# Nanobody substitutions against a GreA/GreB N-terminal domain-containing protein

The target is a bacterial protein annotated as a transcription elongation factor GreA/GreB N-terminal domain-containing protein. Its site is a helical surface, and the binder is a 121-residue nanobody (VHH).

Target sequence: MRMDPQRQEEYRRAYQAWQEQLQALHRVLLEGETMEPPKLKGLLSREARAKERYDQARLALLGLREDSDPFAEVAEG

Starting nanobody: EVQLVESGGGLVQPGGSLRLSCAASGSISGVSLMAWYRQAPGKGRELVAGIISGTVPIYADSVKGRFTISRDNAKNTLYLQMNSLRPEDTAVYYCAFIILSRVTDILREYWGQGTLVTVSS

Structure prediction before any mutation:
Amino acid sequence: MRMDPQRQEEYRRAYQAWQEQLQALHRVLLEGETMEPPKLKGLLSREARAKERYDQARLALLGLREDSDPFAEVAEG
Amino acid sequence: EVQLVESGGGLVQPGGSLRLSCAASGSISGVSLMAWYRQAPGKGRELVAGIISGTVPIYADSVKGRFTISRDNAKNTLYLQMNSLRPEDTAVYYCAFIILSRVTDILREYWGQGTLVTVSS
Repeated sequence: MRMDPQRQEEYRRAYQAWQEQLQALHRVLLEGETMEPPKLKGLLSREARAKERYDQARLALLGLREDSDPFAEVAEG
Repeated sequence: EVQLVESGGGLVQPGGSLRLSCAASGSISGVSLMAWYRQAPGKGRELVAGIISGTVPIYADSVKGRFTISRDNAKNTLYLQMNSLRPEDTAVYYCAFIILSRVTDILREYWGQGTLVTVSS
């Protein structure tokens, strides 16, 4: 079986969305002289939610986990 | 709740190196930004380097290629390796942790007291 194409697309989309939030956050952090707490909070919140969705999409895609074959289930092994 | 203690500042000649450390105490979970800021006399505080969401480093253009930010997760310690130091790097350096609670949606800022770096011949 190959990896799920729908999960690949969600992973790709989630990654792109997260990168866009990072770019917005970089601009504020590097261009401002002072932090504006409400603006920073909003950007950090959006980045965190996008990162979480990316992480979830990555875990779903990697549902093809590393080898956890029946060998690891050998009772009394 | 979180306390930050900086160390590693001092007097160094131009071209020299220093490594700053910021040890965090207390429980830290989900730190949104771990950062080093600096403030030179008569100037505003500026971001030098940071780590967003524990994984993505950023740097001010003035320090790219010379400074490296890093974290030791086991020790809850943030580092700033400063190489090729210049007189314009002279400042008080502050460690900051910014935590956004996903439950309460409250942003908390924690700052150290600062450590002085002087670059002078």

Residues are numbered sequentially along each chain, not by an antibody scheme. On the target, Trp18, Leu22, Leu25, Leu29, Leu30, Leu40 and Leu44 supply nonpolar surface, while Lys41, Ser45, Glu47, Lys51 and Glu52 offer polar or charged groups.

The starting binder's CDR2 covers target residues from Trp18 to Leu30 and also reaches Glu47. CDR1 meets target Leu29 and Leu44, and CDR3 meets target Leu40, Lys41, Ser45 and Glu52. Every substitution is in the binder, and each mutant is built on the running best. All structures and outcomes here are computed predictions that have not been verified by measurement.

## 1. Ser32 to Asn

Status of Ser32 to Asn: predicted affinity improves over the starting design. This CDR1 position rests against target Leu44 both before and after the change. The larger amide may fill the space beside that leucine more fully, although no new partner appears to explain the gain. Asn32 is carried forward.

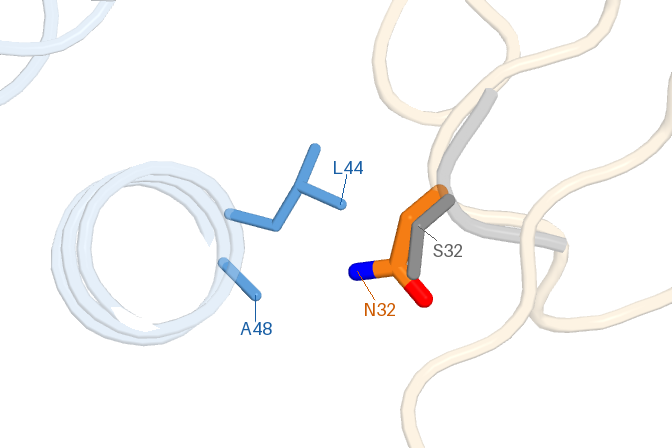
Ser32 to Asn beside target Leu44 and Ala48, with the old side chain in gray, the new one in orange and target residues in blue. These views use one predicted model apiece and draw its polar contacts as dashes; the text goes by what most predictions agree on, which may be fewer bonds.

## 2. Leu100 to Gln and Glu109 to Trp

Once Leu100 to Gln and Glu109 to Trp are made, the nanobody is predicted to bind far more loosely. In CDR3, Leu100 lies against target Lys41, Leu44 and Ser45, whereas Glu109 has no stable partner on the target. The mutant cannot be placed reliably. Lost nonpolar contact at 100 or added bulk at 109 could be responsible, and neither substitution is kept.

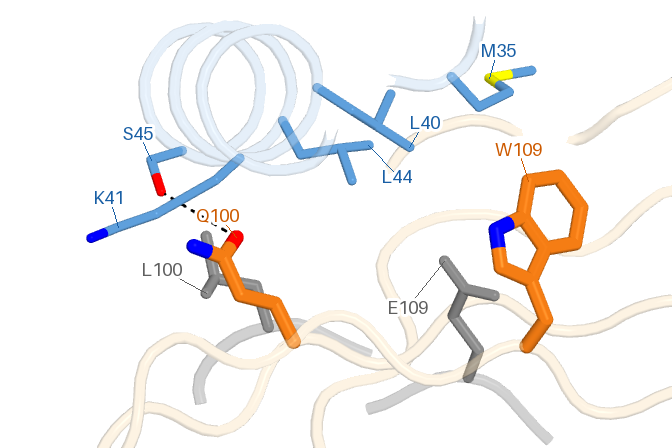
Leu100 to Gln and Glu109 to Trp, with target Met35, Leu40, Lys41, Leu44 and Ser45.

## 3. Arg102 to Glu and Leu107 to Ile

Arg102 to Glu with Leu107 to Ile is likely to be highly detrimental to binding relative to the running best. Within CDR3, Arg102 forms a salt bridge with target Glu52, and Leu107 leans on target Lys41. One substitution reverses a charge, while the other moves a side-chain branch closer to the backbone. No dependable bound structure emerges to show which matters, and both are dropped.

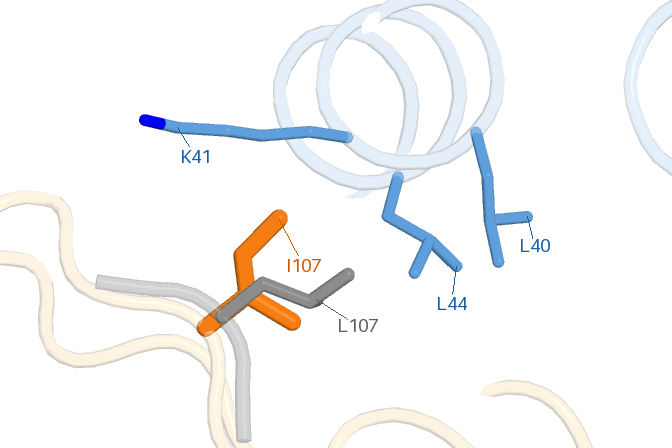
Leu107 to Ile, overlaid on the earlier design's pose, with target Leu40, Lys41 and Leu44.

## 4. Tyr59 to Ser and Arg102 to Lys

Status of Tyr59 to Ser with Arg102 to Lys: predicted affinity stays about level with the running best. CDR2 position 59 only grazes target Leu30 with either side chain. Lys102 keeps a marginal contact with target Glu52 in place of the salt bridge, and binder Ile58 loses touch with target His26. These interactions therefore seem to contribute little. The running best is unchanged.

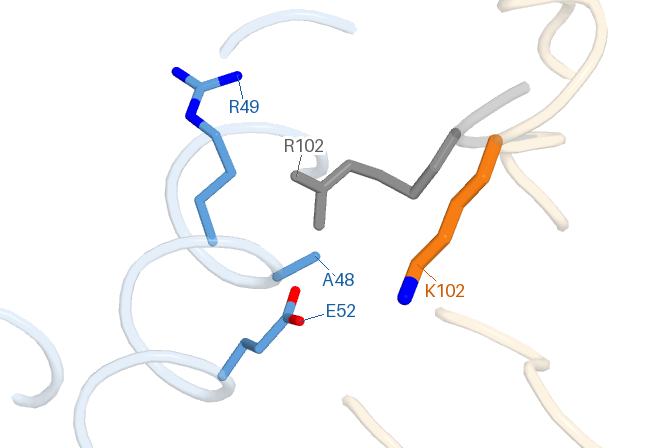
Arg102 to Lys, with target Ala48, Arg49 and Glu52.

## 5. Leu100 to Glu and Arg102 to Ser

With Leu100 to Glu and Arg102 to Ser in place, the nanobody is expected to bind much more weakly. Its position on the target becomes uncertain. Since the salt bridge to target Glu52 appears dispensable in mutant 4, suspicion falls on position 100, where a carboxylate beside target Leu44 could be costly to bury. The pair does not isolate that effect, and it is discarded.

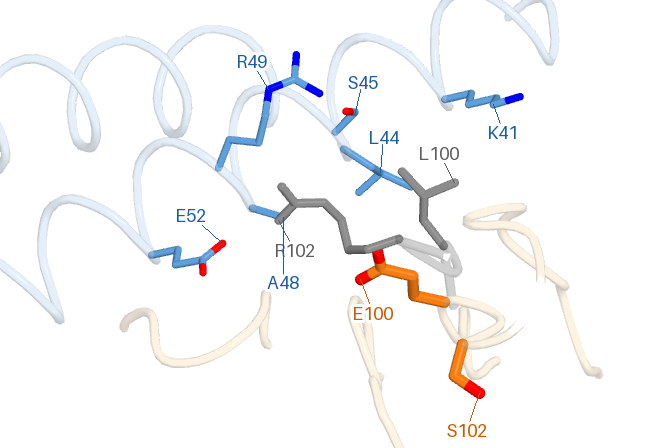
Leu100 to Glu and Arg102 to Ser, overlaid on the earlier pose, near target Lys41, Leu44, Ser45 and Glu52.

## 6. Asn32 to Lys and Leu100 to Ala

Asn32 to Lys with Leu100 to Ala is likely to harm binding severely. Both original residues touch target Leu44, and the mutant has no well-defined binding mode. Lysine brings a long, charged side chain toward that leucine while alanine withdraws nonpolar cover from it, so either could cause the loss. The running best stands.

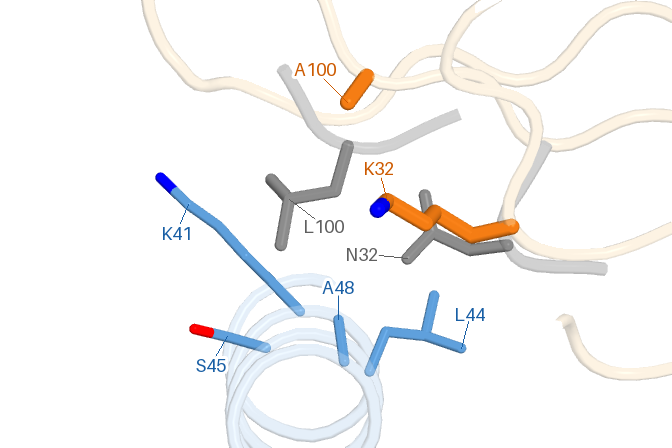
Asn32 to Lys and Leu100 to Ala, superimposed on the earlier pose, with target Lys41, Leu44, Ser45 and Ala48.

## 7. Ile52 to Arg and Ser53 to Tyr

Status of Ile52 to Arg with Ser53 to Tyr: predicted affinity falls far below the running best. In CDR2, Ile52 sits against target Leu22, Leu25 and Glu47, while Ser53 hydrogen-bonds to that glutamate and touches target Lys51. Both replacements are much larger and may crowd this patch, though the mutant's contacts cannot be assigned. Neither is retained.

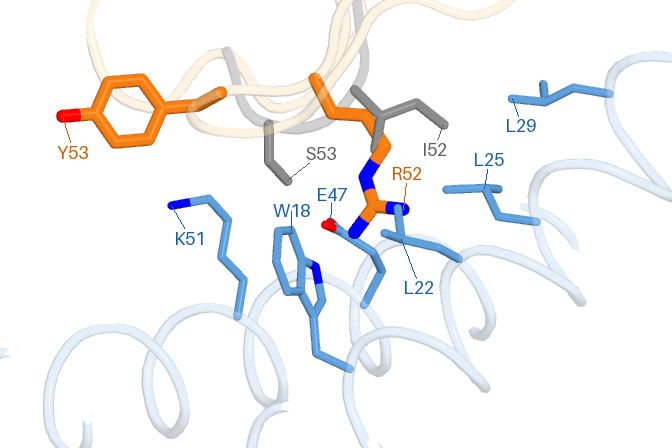
Ile52 to Arg and Ser53 to Tyr, overlaid on the earlier pose, near target Leu22, Leu25, Glu47 and Lys51.

## 8. Leu100 to Asn and Glu109 to Ile

Once Leu100 to Asn and Glu109 to Ile are introduced, the nanobody is predicted to bind about as before. Asn100 gives up contact with target Leu44 but stays against target Lys41, forming hydrogen bonds to its backbone and to target Ser45. These bonds plausibly offset the lost nonpolar contact. Position 109 still has no lasting contact with the target. The pair is not carried forward.

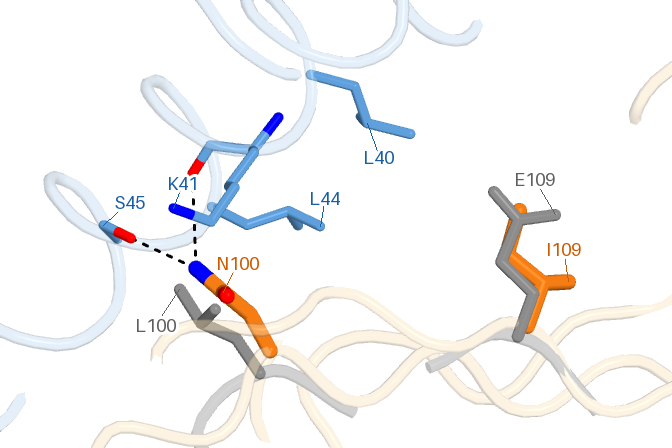
Leu100 to Asn and Glu109 to Ile, with target Leu40, Lys41, Leu44 and Ser45.

## 9. Thr55 to Ile and Tyr59 to Trp

Thr55 to Ile with Tyr59 to Trp is likely to be beneficial for binding relative to the running best. The contacts do not explain why: Ile55 touches target Lys51 less than threonine does, and Trp59, like tyrosine, only brushes target Leu30. The more hydrophobic side chains might help shape CDR2, but neither can be credited alone. Both enter the running best.

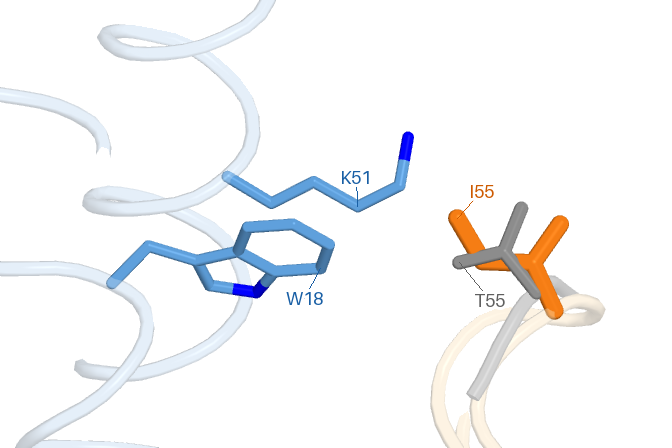
Thr55 to Ile, with target Trp18 and Lys51.

## 10. Asp105 to Tyr

Status of Asp105 to Tyr: computed affinity is greatly diminished versus the running best. Asp105 in CDR3 holds target Lys41 through a salt bridge and a backbone hydrogen bond. Tyrosine replaces the charge with a bulky ring, and no convincing complex results. This single substitution suggests that the small acidic residue anchors the loop, and Asp105 stays.

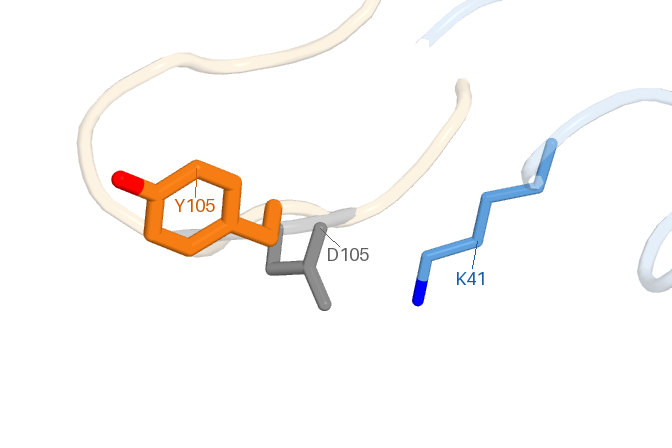
Asp105 to Tyr, superimposed on the earlier pose, with target Lys41.

## 11. Ile52 to Tyr

After Ile52 to Tyr, the nanobody is predicted to bind far more loosely. Isoleucine fits against target Leu22, Leu25 and Glu47, whereas the tyrosine mutant has no reliable placement. A long, flat ring with a polar tip probably fits poorly in a space suited to a compact aliphatic group. Ile52 remains.

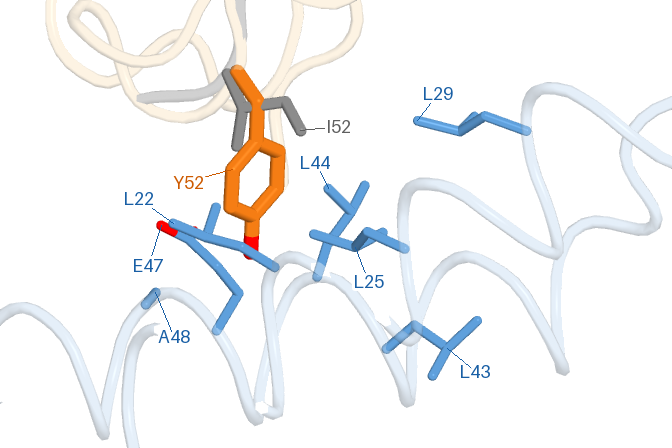
Ile52 to Tyr, overlaid on the earlier pose, among target residues including Leu22, Leu25, Leu29 and Glu47.

## 12. Leu33 to Met and Ser53 to Tyr

Leu33 to Met with Ser53 to Tyr is likely to be very damaging to binding. Leu33 in CDR1 contacts target Leu29, and Ser53 bonds to target Glu47. The mutant's bound arrangement is unresolved. Tyr53 also appears in mutant 7, which hints at crowding near the glutamate, but the more flexible methionine may contribute too. Both are set aside.

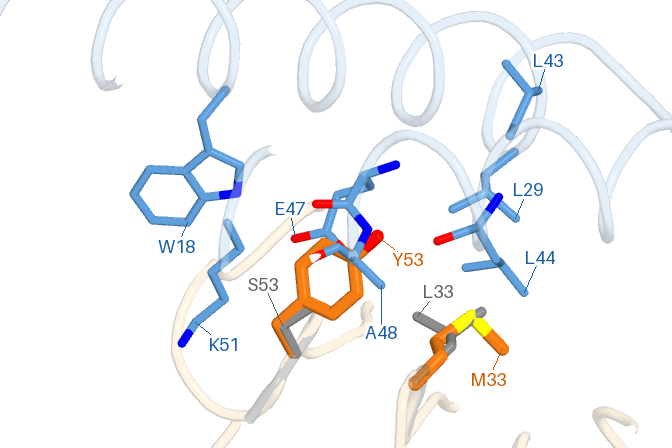
Leu33 to Met and Ser53 to Tyr, overlaid on the earlier pose, near target Trp18, Leu29, Glu47 and Lys51.

## 13. Ser53 to Leu and Asp105 to Val

Status of Ser53 to Leu with Asp105 to Val: predicted affinity drops steeply from the running best. The original polar side chains pair with target Glu47 and Lys41, respectively, and hydrocarbon side chains can reproduce neither interaction. Leaving those target charges unpartnered may explain the loss, though there is no trustworthy bound structure to separate the effects. Neither change is kept.

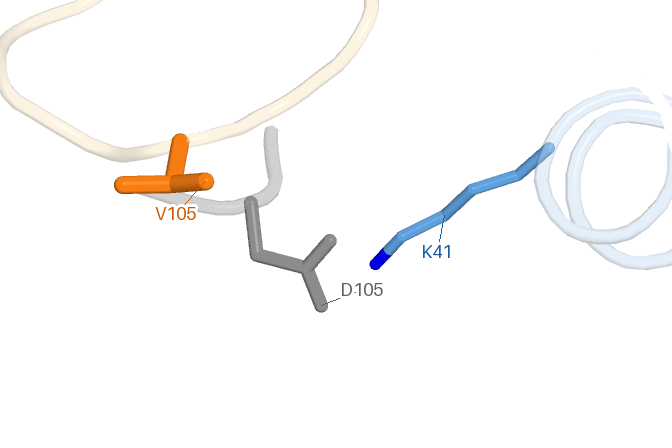
Asp105 to Val, laid over the earlier pose, with target Lys41.

## 14. Ile52 to Leu

Once Ile52 to Leu is made, the nanobody is expected to bind more loosely. Leucine preserves the contacts with target Leu22 and Leu25 but loses the one with target Glu47. The two side chains have the same size and similar hydrophobicity, so the position of the branch appears to matter. The penalty is milder than with tyrosine, and Ile52 is retained.

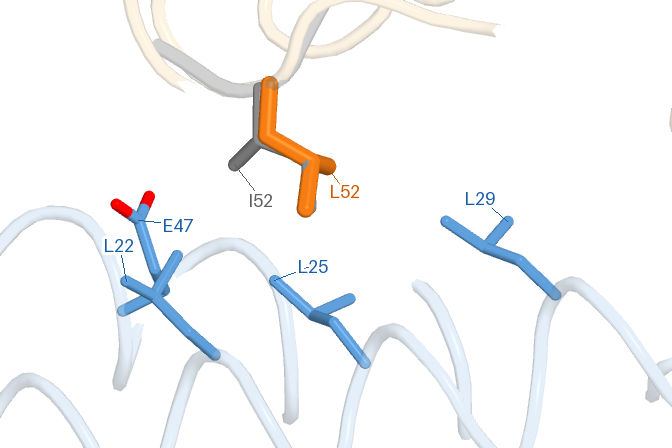
Ile52 to Leu, with target Leu22, Leu25, Leu29 and Glu47.

## 15. Ser53 to Arg

Ser53 to Arg is likely to be strongly detrimental to binding relative to the running best. Serine hydrogen-bonds to target Glu47 while lying against target Lys51. Arginine could in principle pair with the glutamate, yet the mutant finds no clear docking position. It is probably too long for the space, and the nearby lysine may repel it. Ser53 stays.

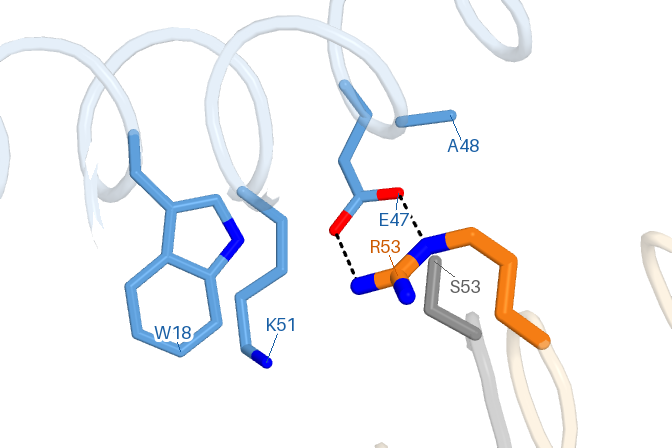
Ser53 to Arg, with target Trp18, Glu47, Ala48 and Lys51.

## 16. Arg102 to Asp

Status of Arg102 to Asp: predicted affinity is essentially retained. The salt bridge to target Glu52 disappears, Asp102 finds no steady partner, and binder Leu100 loses contact with target Leu44. Tolerance of a reversed charge suggests that the bridge adds little, perhaps because it is exposed to water. It also points toward the accompanying substitutions as the likelier problems in mutants 3 and 5. The running best keeps Arg102.

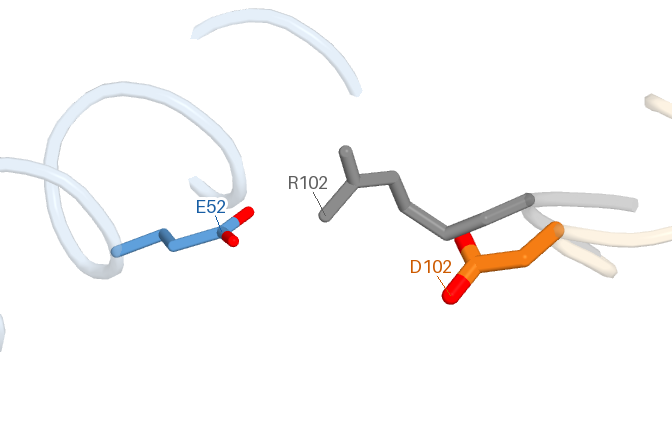
Arg102 to Asp, with target Glu52.

## 17. Val56 to Trp and Leu100 to Val

With Val56 to Trp and Leu100 to Val in place, the nanobody is predicted to bind more tightly. Trp56 in CDR2 keeps valine's contacts with target Trp18 and Leu22 and extends to target Gln19. The shorter Val100 still meets target Lys41 and Leu44 but no longer reaches Ser45. Broader coverage of the helix by the indole ring is a plausible source of the gain, although neither substitution is tested alone. Both are carried forward.

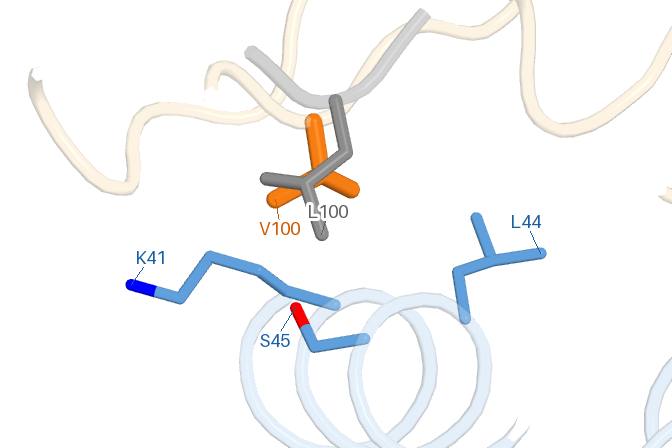
Leu100 to Val, with target Lys41, Leu44 and Ser45.

## 18. Ser53 to Gln and Leu107 to Ile

Ser53 to Gln with Leu107 to Ile is likely to weaken binding greatly. In the running best, Ser53 bonds to target Glu47, and Leu107 lies across target Leu40 and Lys41. The mutant cannot be positioned with any certainty. Glutamine may be too long to reproduce serine's bond, and isoleucine may have an unsuitable shape at 107. Both are dropped.

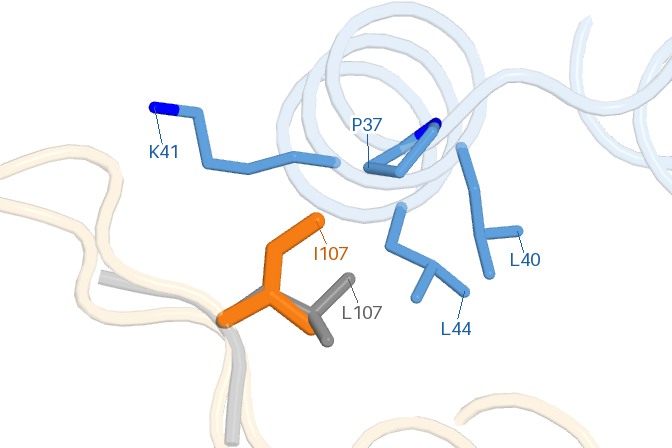
Leu107 to Ile, superimposed on the earlier pose, with target Pro37, Leu40, Lys41 and Leu44.

## 19. Val100 to Trp and Asp105 to Gln

Status of Val100 to Trp with Asp105 to Gln: modelled affinity is sharply reduced versus the running best. Both original residues contact target Lys41, with Val100 also touching target Leu44. Tryptophan may crowd this spot, while glutamine lacks the charge for the salt bridge. No reliable complex is available to distinguish these explanations, and the running best is unchanged.

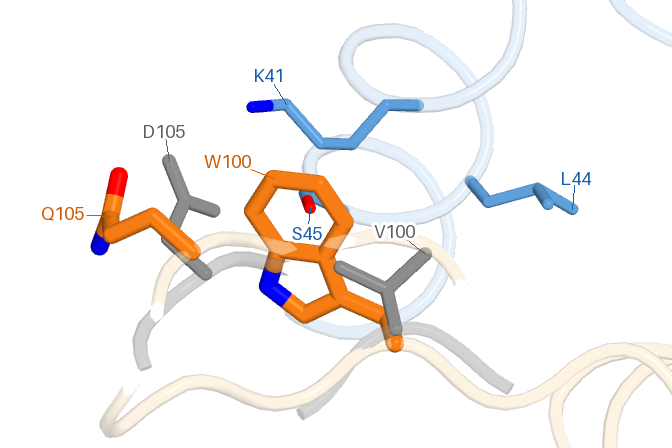
Val100 to Trp and Asp105 to Gln, overlaid on the earlier pose, with target Lys41, Leu44 and Ser45.

## The resulting design

The overall best is mutant 17, which carries Ser32 to Asn, Thr55 to Ile, Val56 to Trp, Tyr59 to Trp and Leu100 to Val. It is predicted to bind far better than the starting nanobody, with moderate confidence in the modelled interface.

Final nanobody: EVQLVESGGGLVQPGGSLRLSCAASGSISGVNLMAWYRQAPGKGRELVAGIISGIWPIWADSVKGRFTISRDNAKNTLYLQMNSLRPEDTAVYYCAFIIVSRVTDILREYWGQGTLVTVSS

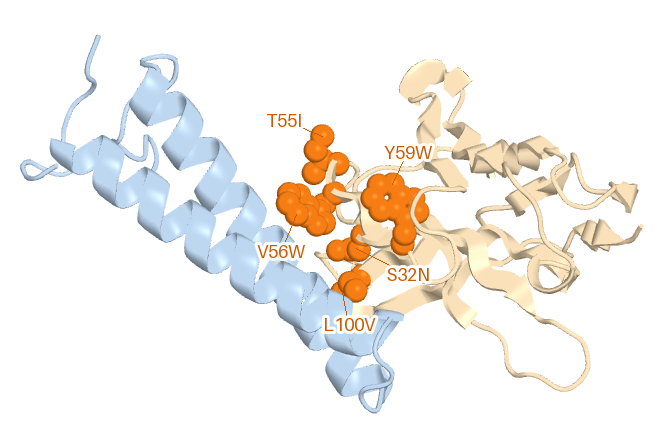
The whole final complex, with the target in pale blue, the binder in pale orange and side chains that differ from the start as orange spheres.

## What this target wants from a binder

The predictions favor a closely fitted core of binder Ile52, Ser53 and Asp105. These supply a beta-branched aliphatic group against target Leu22, Leu25 and Glu47, a small hydroxyl for target Glu47, and a carboxylate for target Lys41.

Around that core, the favored design covers the helices with mostly nonpolar side chains. Binder Leu33, Ile58 and framework Leu47 meet the patch formed by target Leu29 and Leu30, while Leu107 covers target Leu40 and Lys41. Asn is preferred over Ser at binder position 32, beside target Leu44. Ile55 and Trp56 both reach target Trp18 in the final design, though their predicted benefits are seen only together with Trp59 and Val100, respectively. Binder position 100 accommodates Leu, Val or a hydrogen-bonding Asn in the combinations tried, and position 102 does not appear to need its salt bridge.

The predictions argue against enlarging Ser53, reshaping Ile52 or replacing Asp105 with an uncharged residue. Ile at 107 and Gln, Glu, Ala or Trp at 100 also warrant caution, although each appears only alongside another substitution.